Scientist: A tryptophan stands out among the small side chains at this site on our target, heat shock protein 70 from a flowering plant (Pentapetalae).

The target sequence is: MSGKGEGPAIGIDLGTTYSCVGVWQHDRVEIIANDQGNRTTPSYVAFTDTERLIGDAAKNQVAMNPTNTVFDAKRLIGRRFSDPSVQSDMKHWPFKVVPGAGDKPMIVVNYKGEEKQFSAEEISSMVLIKMKEIAEAYLGITIKNAVVTVPAYFNDSQRQATKDAGVISGLNVMRIINEPTAAAIAYGLDKKAASVGEKNVLIFDLGGGTFDVSLLTIEEAFSR

The starting minibinder, 63 residues long, is: RSIFEFLKEEFKGFDPKEARAVLVAIVAYFANNYDDDDFEDFDEIFDYLDELFREVEKEIRER

Structure prediction before any mutation:
Amino acid sequence: MSGKGEGPAIGIDLGTTYSCVGVWQHDRVEIIANDQGNRTTPSYVAFTDTERLIGDAAKNQVAMNPTNTVFDAKRLIGRRFSDPSVQSDMKHWPFKVVPGAGDKPMIVVNYKGEEKQFSAEEISSMVLIKMKEIAEAYLGITIKNAVVTVPAYFNDSQRQATKDAGVISGLNVMRIINEPTAAAIAYGLDKKAASVGEKNVLIFDLGGGTFDVSLLTIEEAFSR
Amino acid sequence: RSIFEFLKEEFKGFDPKEARAVLVAIVAYFANNYDDDDFEDFDEIFDYLDELFREVEKEIRER
């Protein structure tokens, strides 16, 4: 068992609609394109009569298979079925969501002629498997270690469910880090616009997000 | 307190692989949430962050 996790670690943004994976190689961060040449991969999982599709393939067939093509799992992960945000989001999804044990939202699909139920972390694990495979194809080696981003407002249940998705996928999630806030990202982009003065930036730190604070501090120092 | 010293305290106890993977995940987030034109505007910021992380990693390893 020694030696597991000695390859390079990857970084994954597990986004609501798209995911992205990178690696440290050739003395820099490299963002890895998938087998279609895209640097982002839809956070989509589709279930058909014959197979399971993940990413571009899943999204590409959604019009023909809407009730069995799952997306937006990040909006469910770590939440209860009765959560008002889940109840609201369900009105917009073509796939069915039902309450499971402990009021856990379960996604219902037809897979190979059988009705199946999956938790949000199980769906997210399938996306993580795809991102791991994209990195492995690029590197030519097995990957075990990852850092995954989550929103700063994610609570403990949501963070644990994201880690659980990692475990299911076979990845060792070394760390969960907070995504930069949208305001911090917008502020950083505006610093490249030499002709534009400073904009008012509203930055929320909802707790626990040391790297969100570190990123903003680095951006401030850089702009000086 | 300088950004370098702040990050050094935040990364105290990290191995270099973990610190690099954190930077990679941050860049992946930007690549995922901005188009190519916007992402290129971040190049200088990313280069600065990359150099800063390397210096912090070097300090941690040399302890």
């Amino acid at each position: 068992m020694s030696g597991k996790g000695e390859g390079p670690a990857i970084g994954i943004d597990l986004g609501t609609t798209y995911s992205c994976v990178g690696v440290w190689q050739h003395d820099r961060v490299e963002i890895i394109a998938n087998d279609q040449g895209n640097r982002t991969t839809p956070s989509y999982v589709a279930f058909t009569d014959t197979e399971r599709l993940i990413g571009d393939a899943a999204k590409n067939q959604v019009a023909m298979n809407p009730t069995n093509t799952v997306f937006d799992a990040k909006r469910l992960i770590g939440r209860r079925f009765s959560d008002p945000s889940v109840q609201s989001d369900m009105k917009h999804w073509p796939f069915k969501v039902v309450p499971g044990a402990g009021d856990k939202p379960m996604i219902v699909v037809n897979y190979k002629g059988e009705e199946k139920q999956f938790s949000a972390e199980e769906i997210s694990s399938m996306v993580l498997i795809k991102m791991k495979e994209i990195a492995e194809a690029y590197l030519g080696i097995t990957i075990k270690n990852a850092v995954v981003t989550v929103p700063a407002y994610f609570n403990d249940s949501q963070r644990q469910a994201t880690k659980d998705a990692g475990v299911i996928s076979g990845l060792n999630v070394m760390r969960i880090i907070n995504e930069p806030t949208a305001a911090a990202i917008a502020y950083g982009l505006d610093k490249k616009a030499a002709s534009v003065g400073e904009k008012n930036v509203l930055i929320f730190d909802l707790g626990g997000g040391t790297f969100d604070v570190s990123l903003l501090t680095i951006e401030e120092a850089f702009s000086r | 307190r300088s950004i370098f010293e702040f990050l050094k305290e935040e990364f105290k106890g990290f191995d270099p692989k973990e610190a690099r993977a954190v930077l990679v995940a941050i860049v992946a987030y930007f690549a995922n949430n901005y188009d190519d034109d916007d992402f290129e505007d971040f190049d200088e910021i990313f280069d600065y962050l990359d150099e800063l992380f390397r210096e912090v990693e070097k300090e941690i390893r040399e302890r």

How do they meet?

Colleague: The structures are predictions, and every binding verdict is computed from them rather than measured. The binder's second helix lies across the target's strands, running past that tryptophan, W24, toward the target's D13. Each mutant is built on the best design so far, the template, and compared with it.

Scientist: True or false: V24->A with D50->S would boost affinity.

Colleague: True, predicted affinity goes up, and both mutations enter the template. In helix 2, alanine keeps valine's contacts with target G22, V23 and V29 but leaves G11 and W24. In helix 3, serine still touches target W24 and adds R28, which also pairs with binder D47. Smaller side chains may let the binder settle better, though neither mutation can take sole credit.

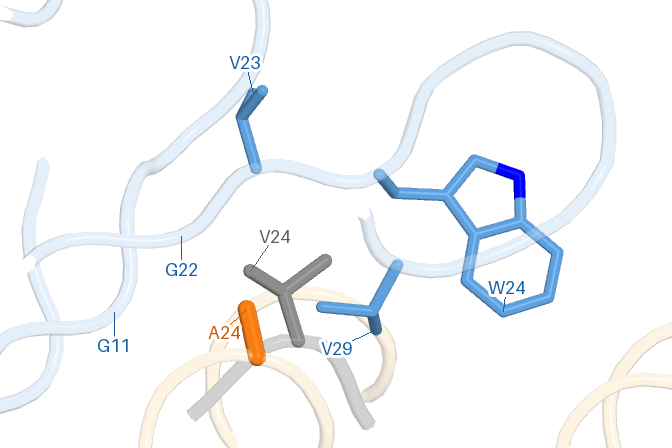
V24->A near target G11, G22, V23, W24 and V29, with the old side chain gray, the new one orange and target residues blue. Dashes in these pictures mark polar contacts in a single prediction; the text counts only contacts that most of the models share.

Scientist: True or false: N33->S strengthens binding.

Colleague: False; predicted binding is essentially unchanged, so the template stays. The asparagine, at the end of helix 2, hydrogen-bonds to target D13, while the shorter serine finds no lasting partner. That bond seems dispensable in this template.

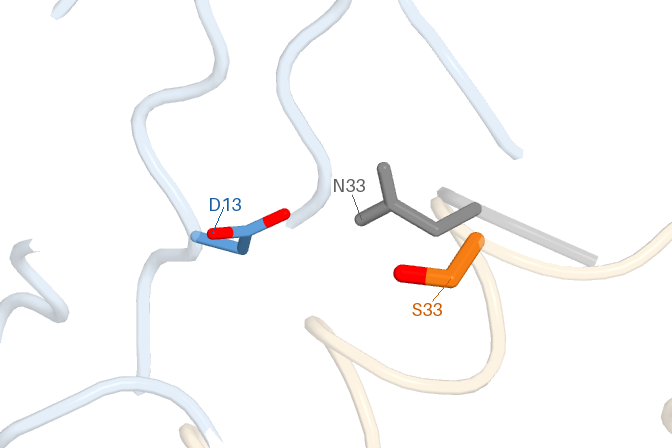
N33->S beside target D13.

Scientist: Does A25->R favour binding or disfavour it?

Colleague: It strongly disfavours it in the model. The helix 2 alanine rests against target G11 and V147. Arginine reaches further, forming salt bridges with target D13 and E179 and a hydrogen bond to T149, but the binder moves and loses other contacts. Its bulk probably keeps the helix from seating closely, which the new bonds cannot repay.

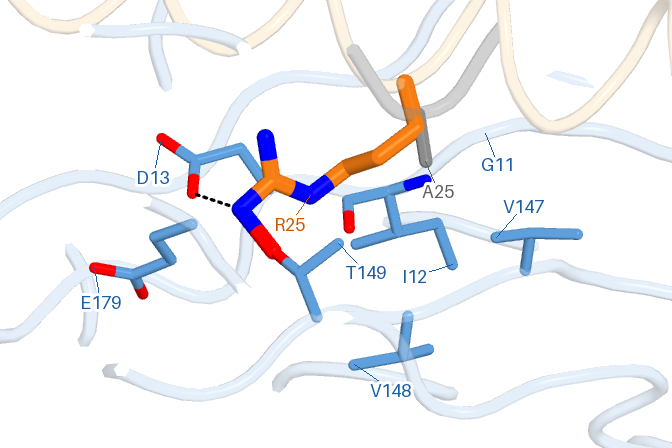
A25->R among target G11, D13, V147, T149 and E179.

Scientist: After R20->F and F30->V, does binding go down?

Colleague: No, it is predicted to stay level, and neither is kept. Both lie in helix 2. Phenylalanine at 20 leans on target W24 as arginine does, while valine at 30 gives up target P180, I185 and L202. Either both changes matter little or they offset each other.

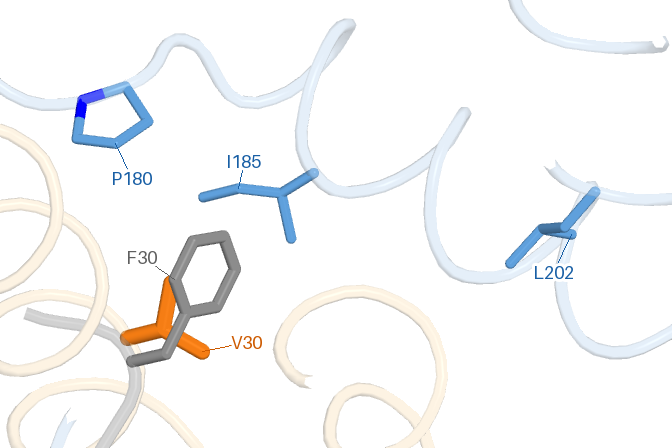
F30->V near target P180, I185 and L202.

Scientist: Is it correct to say that the V22->G mutant outperforms the template?

Colleague: Yes, predicted binding is far better, and this becomes the template. The helix 2 valine sits against target V147 and I177, which glycine only grazes. The binder shifts, bringing its helix 1 residues F6 and E10 to target P180 and N178 respectively, while its E44 loses a salt bridge to target K192. Glycine usually costs helix stability, but here the room it frees may allow a better overall fit.

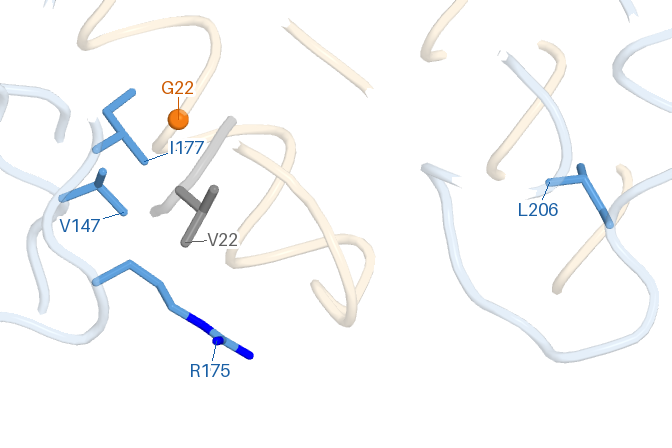
V22->G near target V147, R175, I177 and L206.

Scientist: True or false: R1->M with Y34->V would raise affinity.

Colleague: False; computed affinity falls. The binder's first residue loses its faint touch on target A183 and A184. In the loop after helix 2, the backbone at 34 trades a hydrogen bond with target R39 for one with K4, and binder F39 also leaves target R39. Loosening around that arginine may be the cost, but the mutations aren't separated.

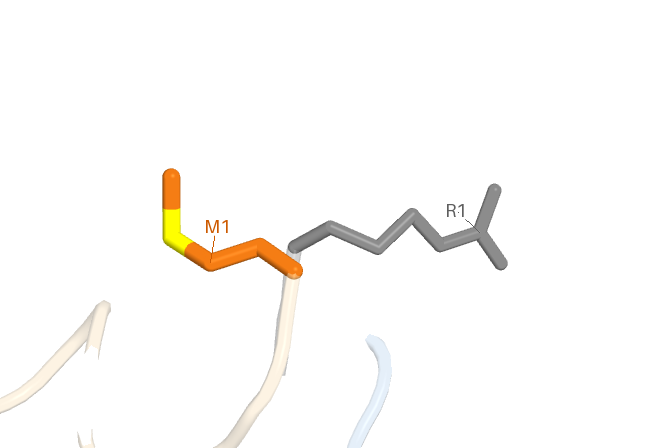
R1->M, with the old binder laid onto the new pose and no target residue close enough to draw.

Scientist: True or false: N33->S strengthens binding in the current template.

Colleague: False; this time modelled binding gets weaker. Serine again drops the hydrogen bond to target D13, although binder K17 gains one to the backbone of target G7. The bond to D13 may matter more in the pose adopted after V22->G, so a neutral result need not carry over between templates.

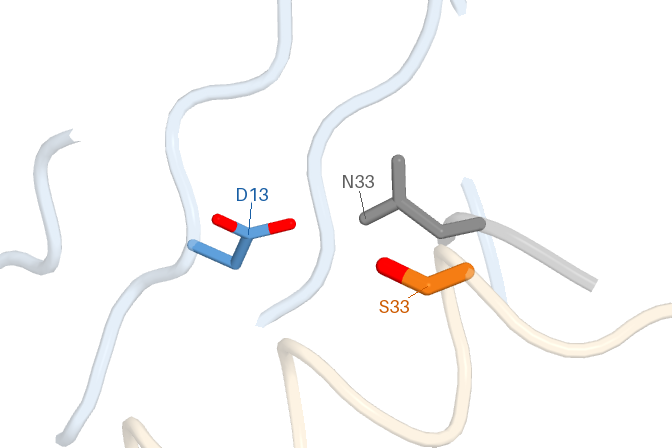
N33->S beside target D13.

Scientist: Does I3->P favour binding or disfavour it?

Colleague: It disfavours it, by the prediction. The isoleucine near the start of helix 1 touches target A184; proline makes no stable contact, and the binder shifts. The lost hydrophobic contact or proline's constrained backbone could be responsible.

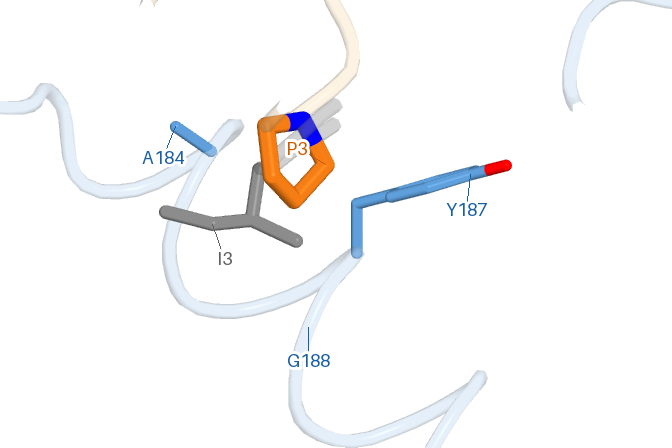
I3->P near target A184, Y187 and G188.

Scientist: With F30->L and F39->L, does binding drop?

Colleague: Yes, predicted binding drops. Leucine at 30 lets go of target P180 and I185, and leucine at 39, in helix 3, only brushes target R39, where the ring rested. Binder F6 and E10 also lose their hold on target P180 and N178. The rings may support the pose, but the earlier mutant containing F30->V holds level, so F30 cannot simply be called essential.

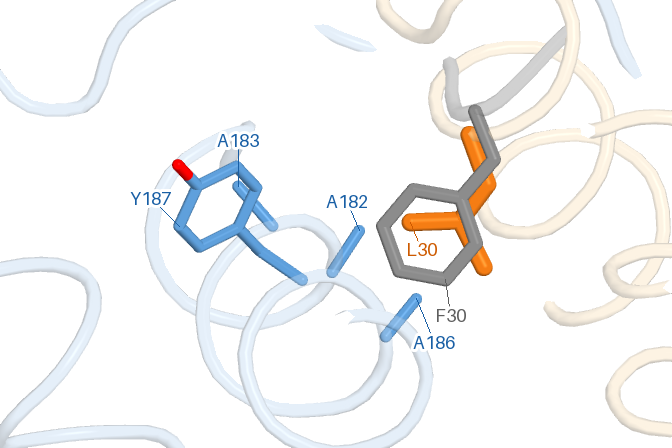
F30->L near target A182, A183, A186 and Y187, with the old binder laid onto the new pose.

Scientist: Is it fair to say that F53->Y outperforms the template?

Colleague: No, it is predicted to underperform by a wide margin. The helix 3 phenylalanine contacts target W24 and F211, whereas tyrosine lies against A184 and I185 in a different binding arrangement. The added hydroxyl may be hard to accommodate between those aromatic rings without a polar partner.

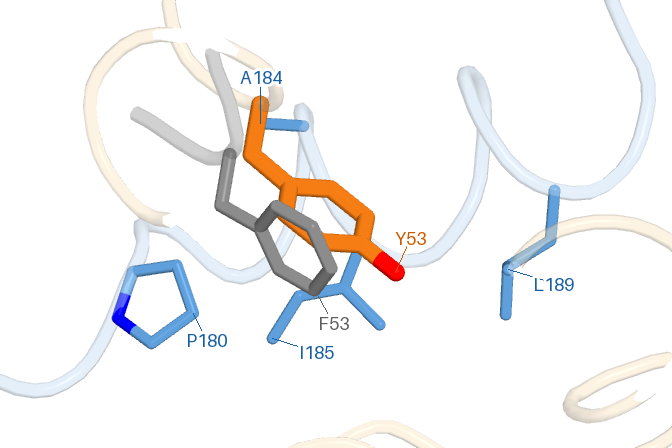
F53->Y near target P180, A184, I185 and L189, with the old binder laid onto the new pose.

Scientist: True or false: R1->M with I3->K would boost affinity.

Colleague: False; expected affinity falls sharply. The arginine's light touch on target A183 and A184 and the isoleucine's packing against A184 both vanish, and the binder docks differently. Together with I3->P, this suggests that position 3 suits a hydrophobic side chain like isoleucine, though R1->M may contribute.

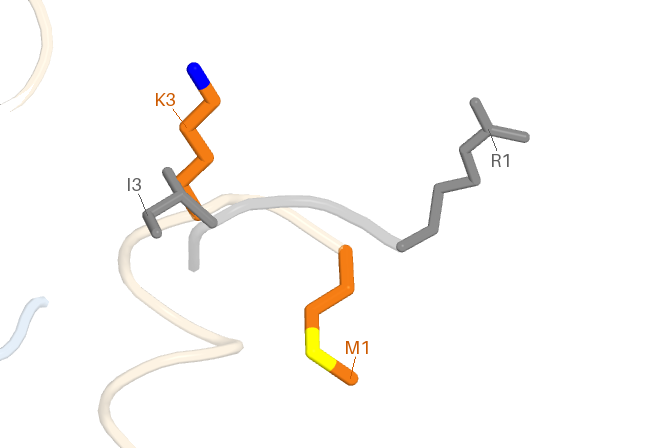
I3->K and R1->M, with the old binder laid onto the new pose and no target residue close enough to draw.

Scientist: True or false: N32->Y tightens binding.

Colleague: False; modelled binding gets much weaker. This helix 2 asparagine hydrogen-bonds to target D13 and the Y18 backbone while nestling against S19, C20 and T40. Tyrosine bonds to target T17 instead, and neighbouring binder N33 loses its own bond to D13. The niche seems to suit a compact amide better than a large ring.

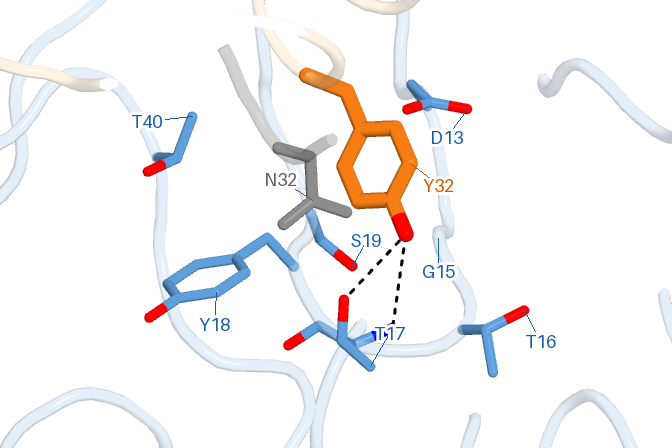
N32->Y among target D13, G15, T17, Y18, S19 and T40.

Scientist: Does F11->S help binding or hinder it?

Colleague: It is predicted to hinder it. The helix 1 phenylalanine meets target F211, while serine has no regular contact. Binder F6 and E10 also come away from target P180 and N178, so the aromatic pairing probably helps position the whole helix.

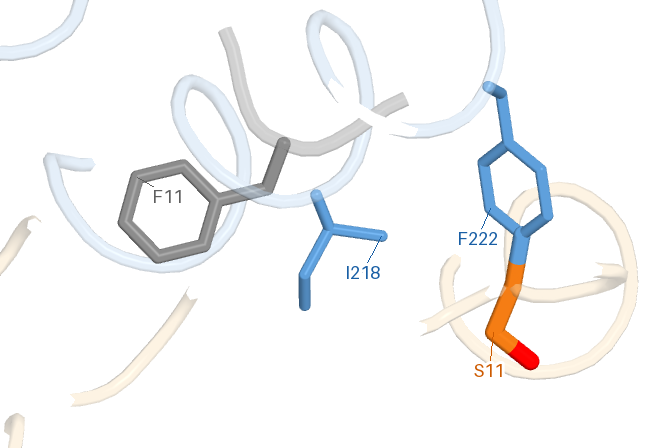
F11->S near target I218 and F222, with the old binder laid onto the new pose.

Scientist: After R1->K and A24->V, does binding go down?

Colleague: Yes, steeply in the prediction. The binder adopts another pose, with position 24 moving from target G22, V23 and V29 to G11, V147, T149 and I177. Position 1 grazes target F204 in place of A183 and A184. This fits the earlier hint that branched valine is too bulky at 24, although neither mutant changes that position alone.

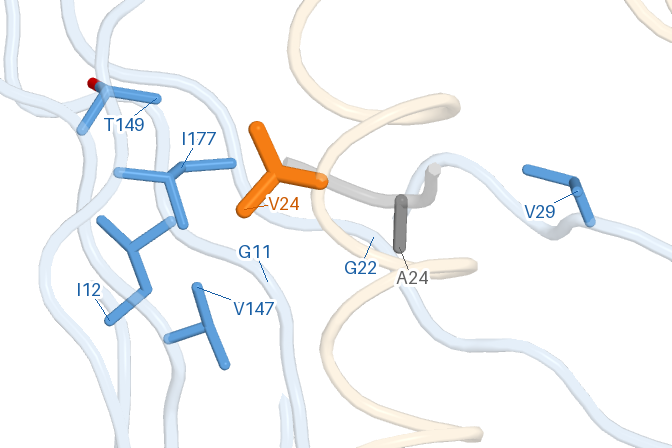
A24->V among target G11, G22, V29, V147, T149 and I177.

Scientist: Does the mutant with F4->Y and E10->Q outperform the template?

Colleague: No, its computed binding is weaker. Both sit in helix 1. Tyrosine loses phenylalanine's contact with target I218, and glutamine keeps the hydrogen bond to the backbone of target N178 but not the one to its side chain. Binder N33 also parts from target D13. Added polarity at 4 or lost charge at 10 could explain it.

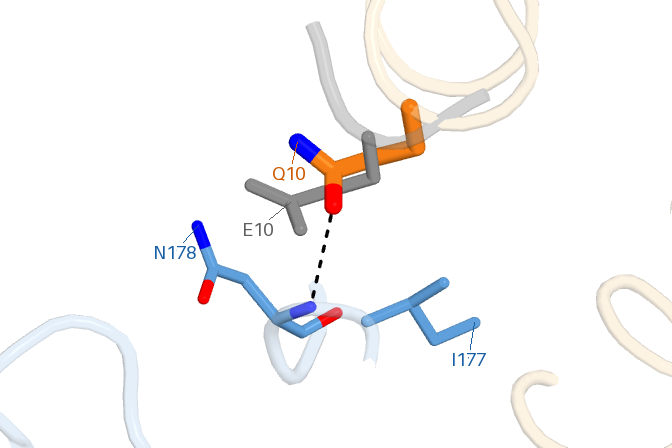
E10->Q beside target I177 and N178, with the old binder laid onto the new pose.

Scientist: True or false: K12->N would increase affinity.

Colleague: False; predicted affinity goes far down. The lysine, in the loop after helix 1, lies against target D212. Asparagine holds no contact, and the binder sits in a different pose. Charge attraction may play a part, but this contact hardly explains so large a loss.

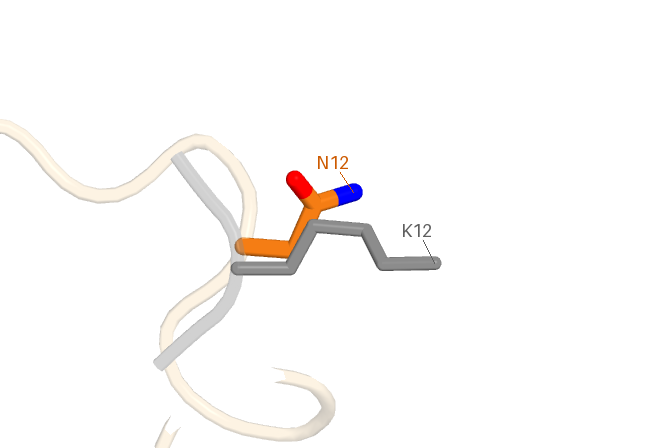
K12->N, with the old binder laid onto the new pose and no target residue close enough to draw.

Scientist: True or false: L23->A with D36->E strengthens binding.

Colleague: False; binding weakens in the model. Leucine in helix 2 spans target W24 and V29, but alanine reaches only W24. In helix 3, glutamate still touches target R39 but lacks aspartate's salt bridge, despite having the same charge. Either loss could matter.

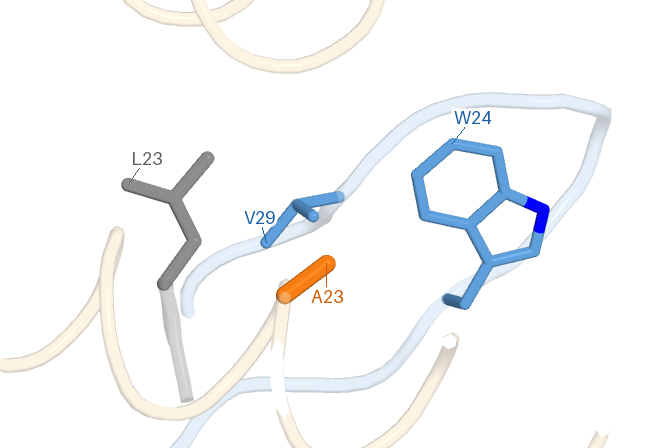
L23->A beside target W24 and V29.

Scientist: Do A21->W and I45->N favour binding or disfavour it?

Colleague: They heavily disfavour predicted binding. The helix 2 alanine fits against target A9 and V147, while tryptophan exchanges V147 for M174, and nearby binder K17, E18 and A24 each lose a contact. In helix 3, asparagine scarcely reaches target L189, isoleucine's partner. Crowding at 21 and lost hydrophobic packing at 45 are both plausible causes.

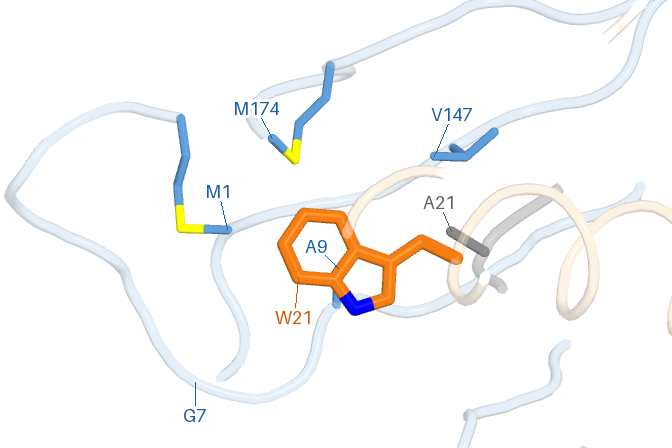
A21->W near target A9, V147 and M174, with the old binder laid onto the new pose.

Scientist: Which design comes out best overall?

Colleague: The one carrying V22->G, V24->A and D50->S. It is predicted to bind far better than the starting design, and its interface is modelled with confidence.

Its sequence is: RSIFEFLKEEFKGFDPKEARAGLAAIVAYFANNYDDDDFEDFDEIFDYLSELFREVEKEIRER

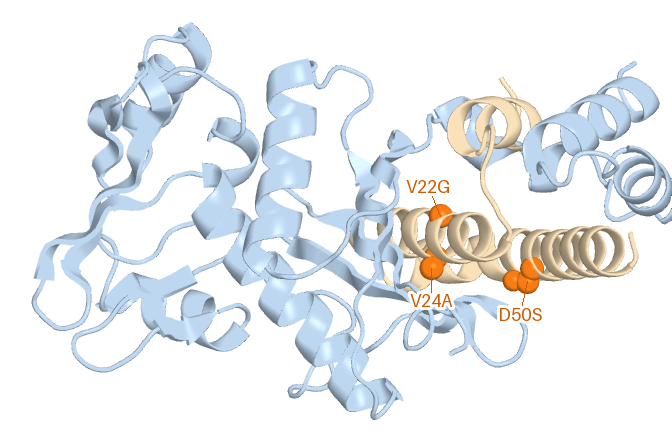
The whole final complex, with the target pale blue, the binder pale orange and the side chains that differ from the start as orange spheres.

Scientist: So what does this target want from a binder?

Colleague: The predictions favour small residues where helix 2 crosses the target's strands. Single mutations support binder G22 over valine and A25 over arginine, while the case for A21 and A24 rests on paired changes. At the end of that helix, they favour compact amides, binder N32 and N33, bonded to target D13, though the value of N33 depends on the template.

Around that centre they favour hydrophobic side chains: binder I3 against target A184, binder F11 against target F211, and binder F53 against target W24 and F211. Binder K12 is worth keeping near target D212, even if the reason is unclear. Paired mutations give weaker support to binder E10 at target N178, binder L23 at target W24 and V29, and binder D36 at target R39.

The predictions argue against bulky residues on the close-fitting face of helix 2, even when they add bonds, and against polar groups at the hydrophobic contacts, even one as small as a hydroxyl on binder F53.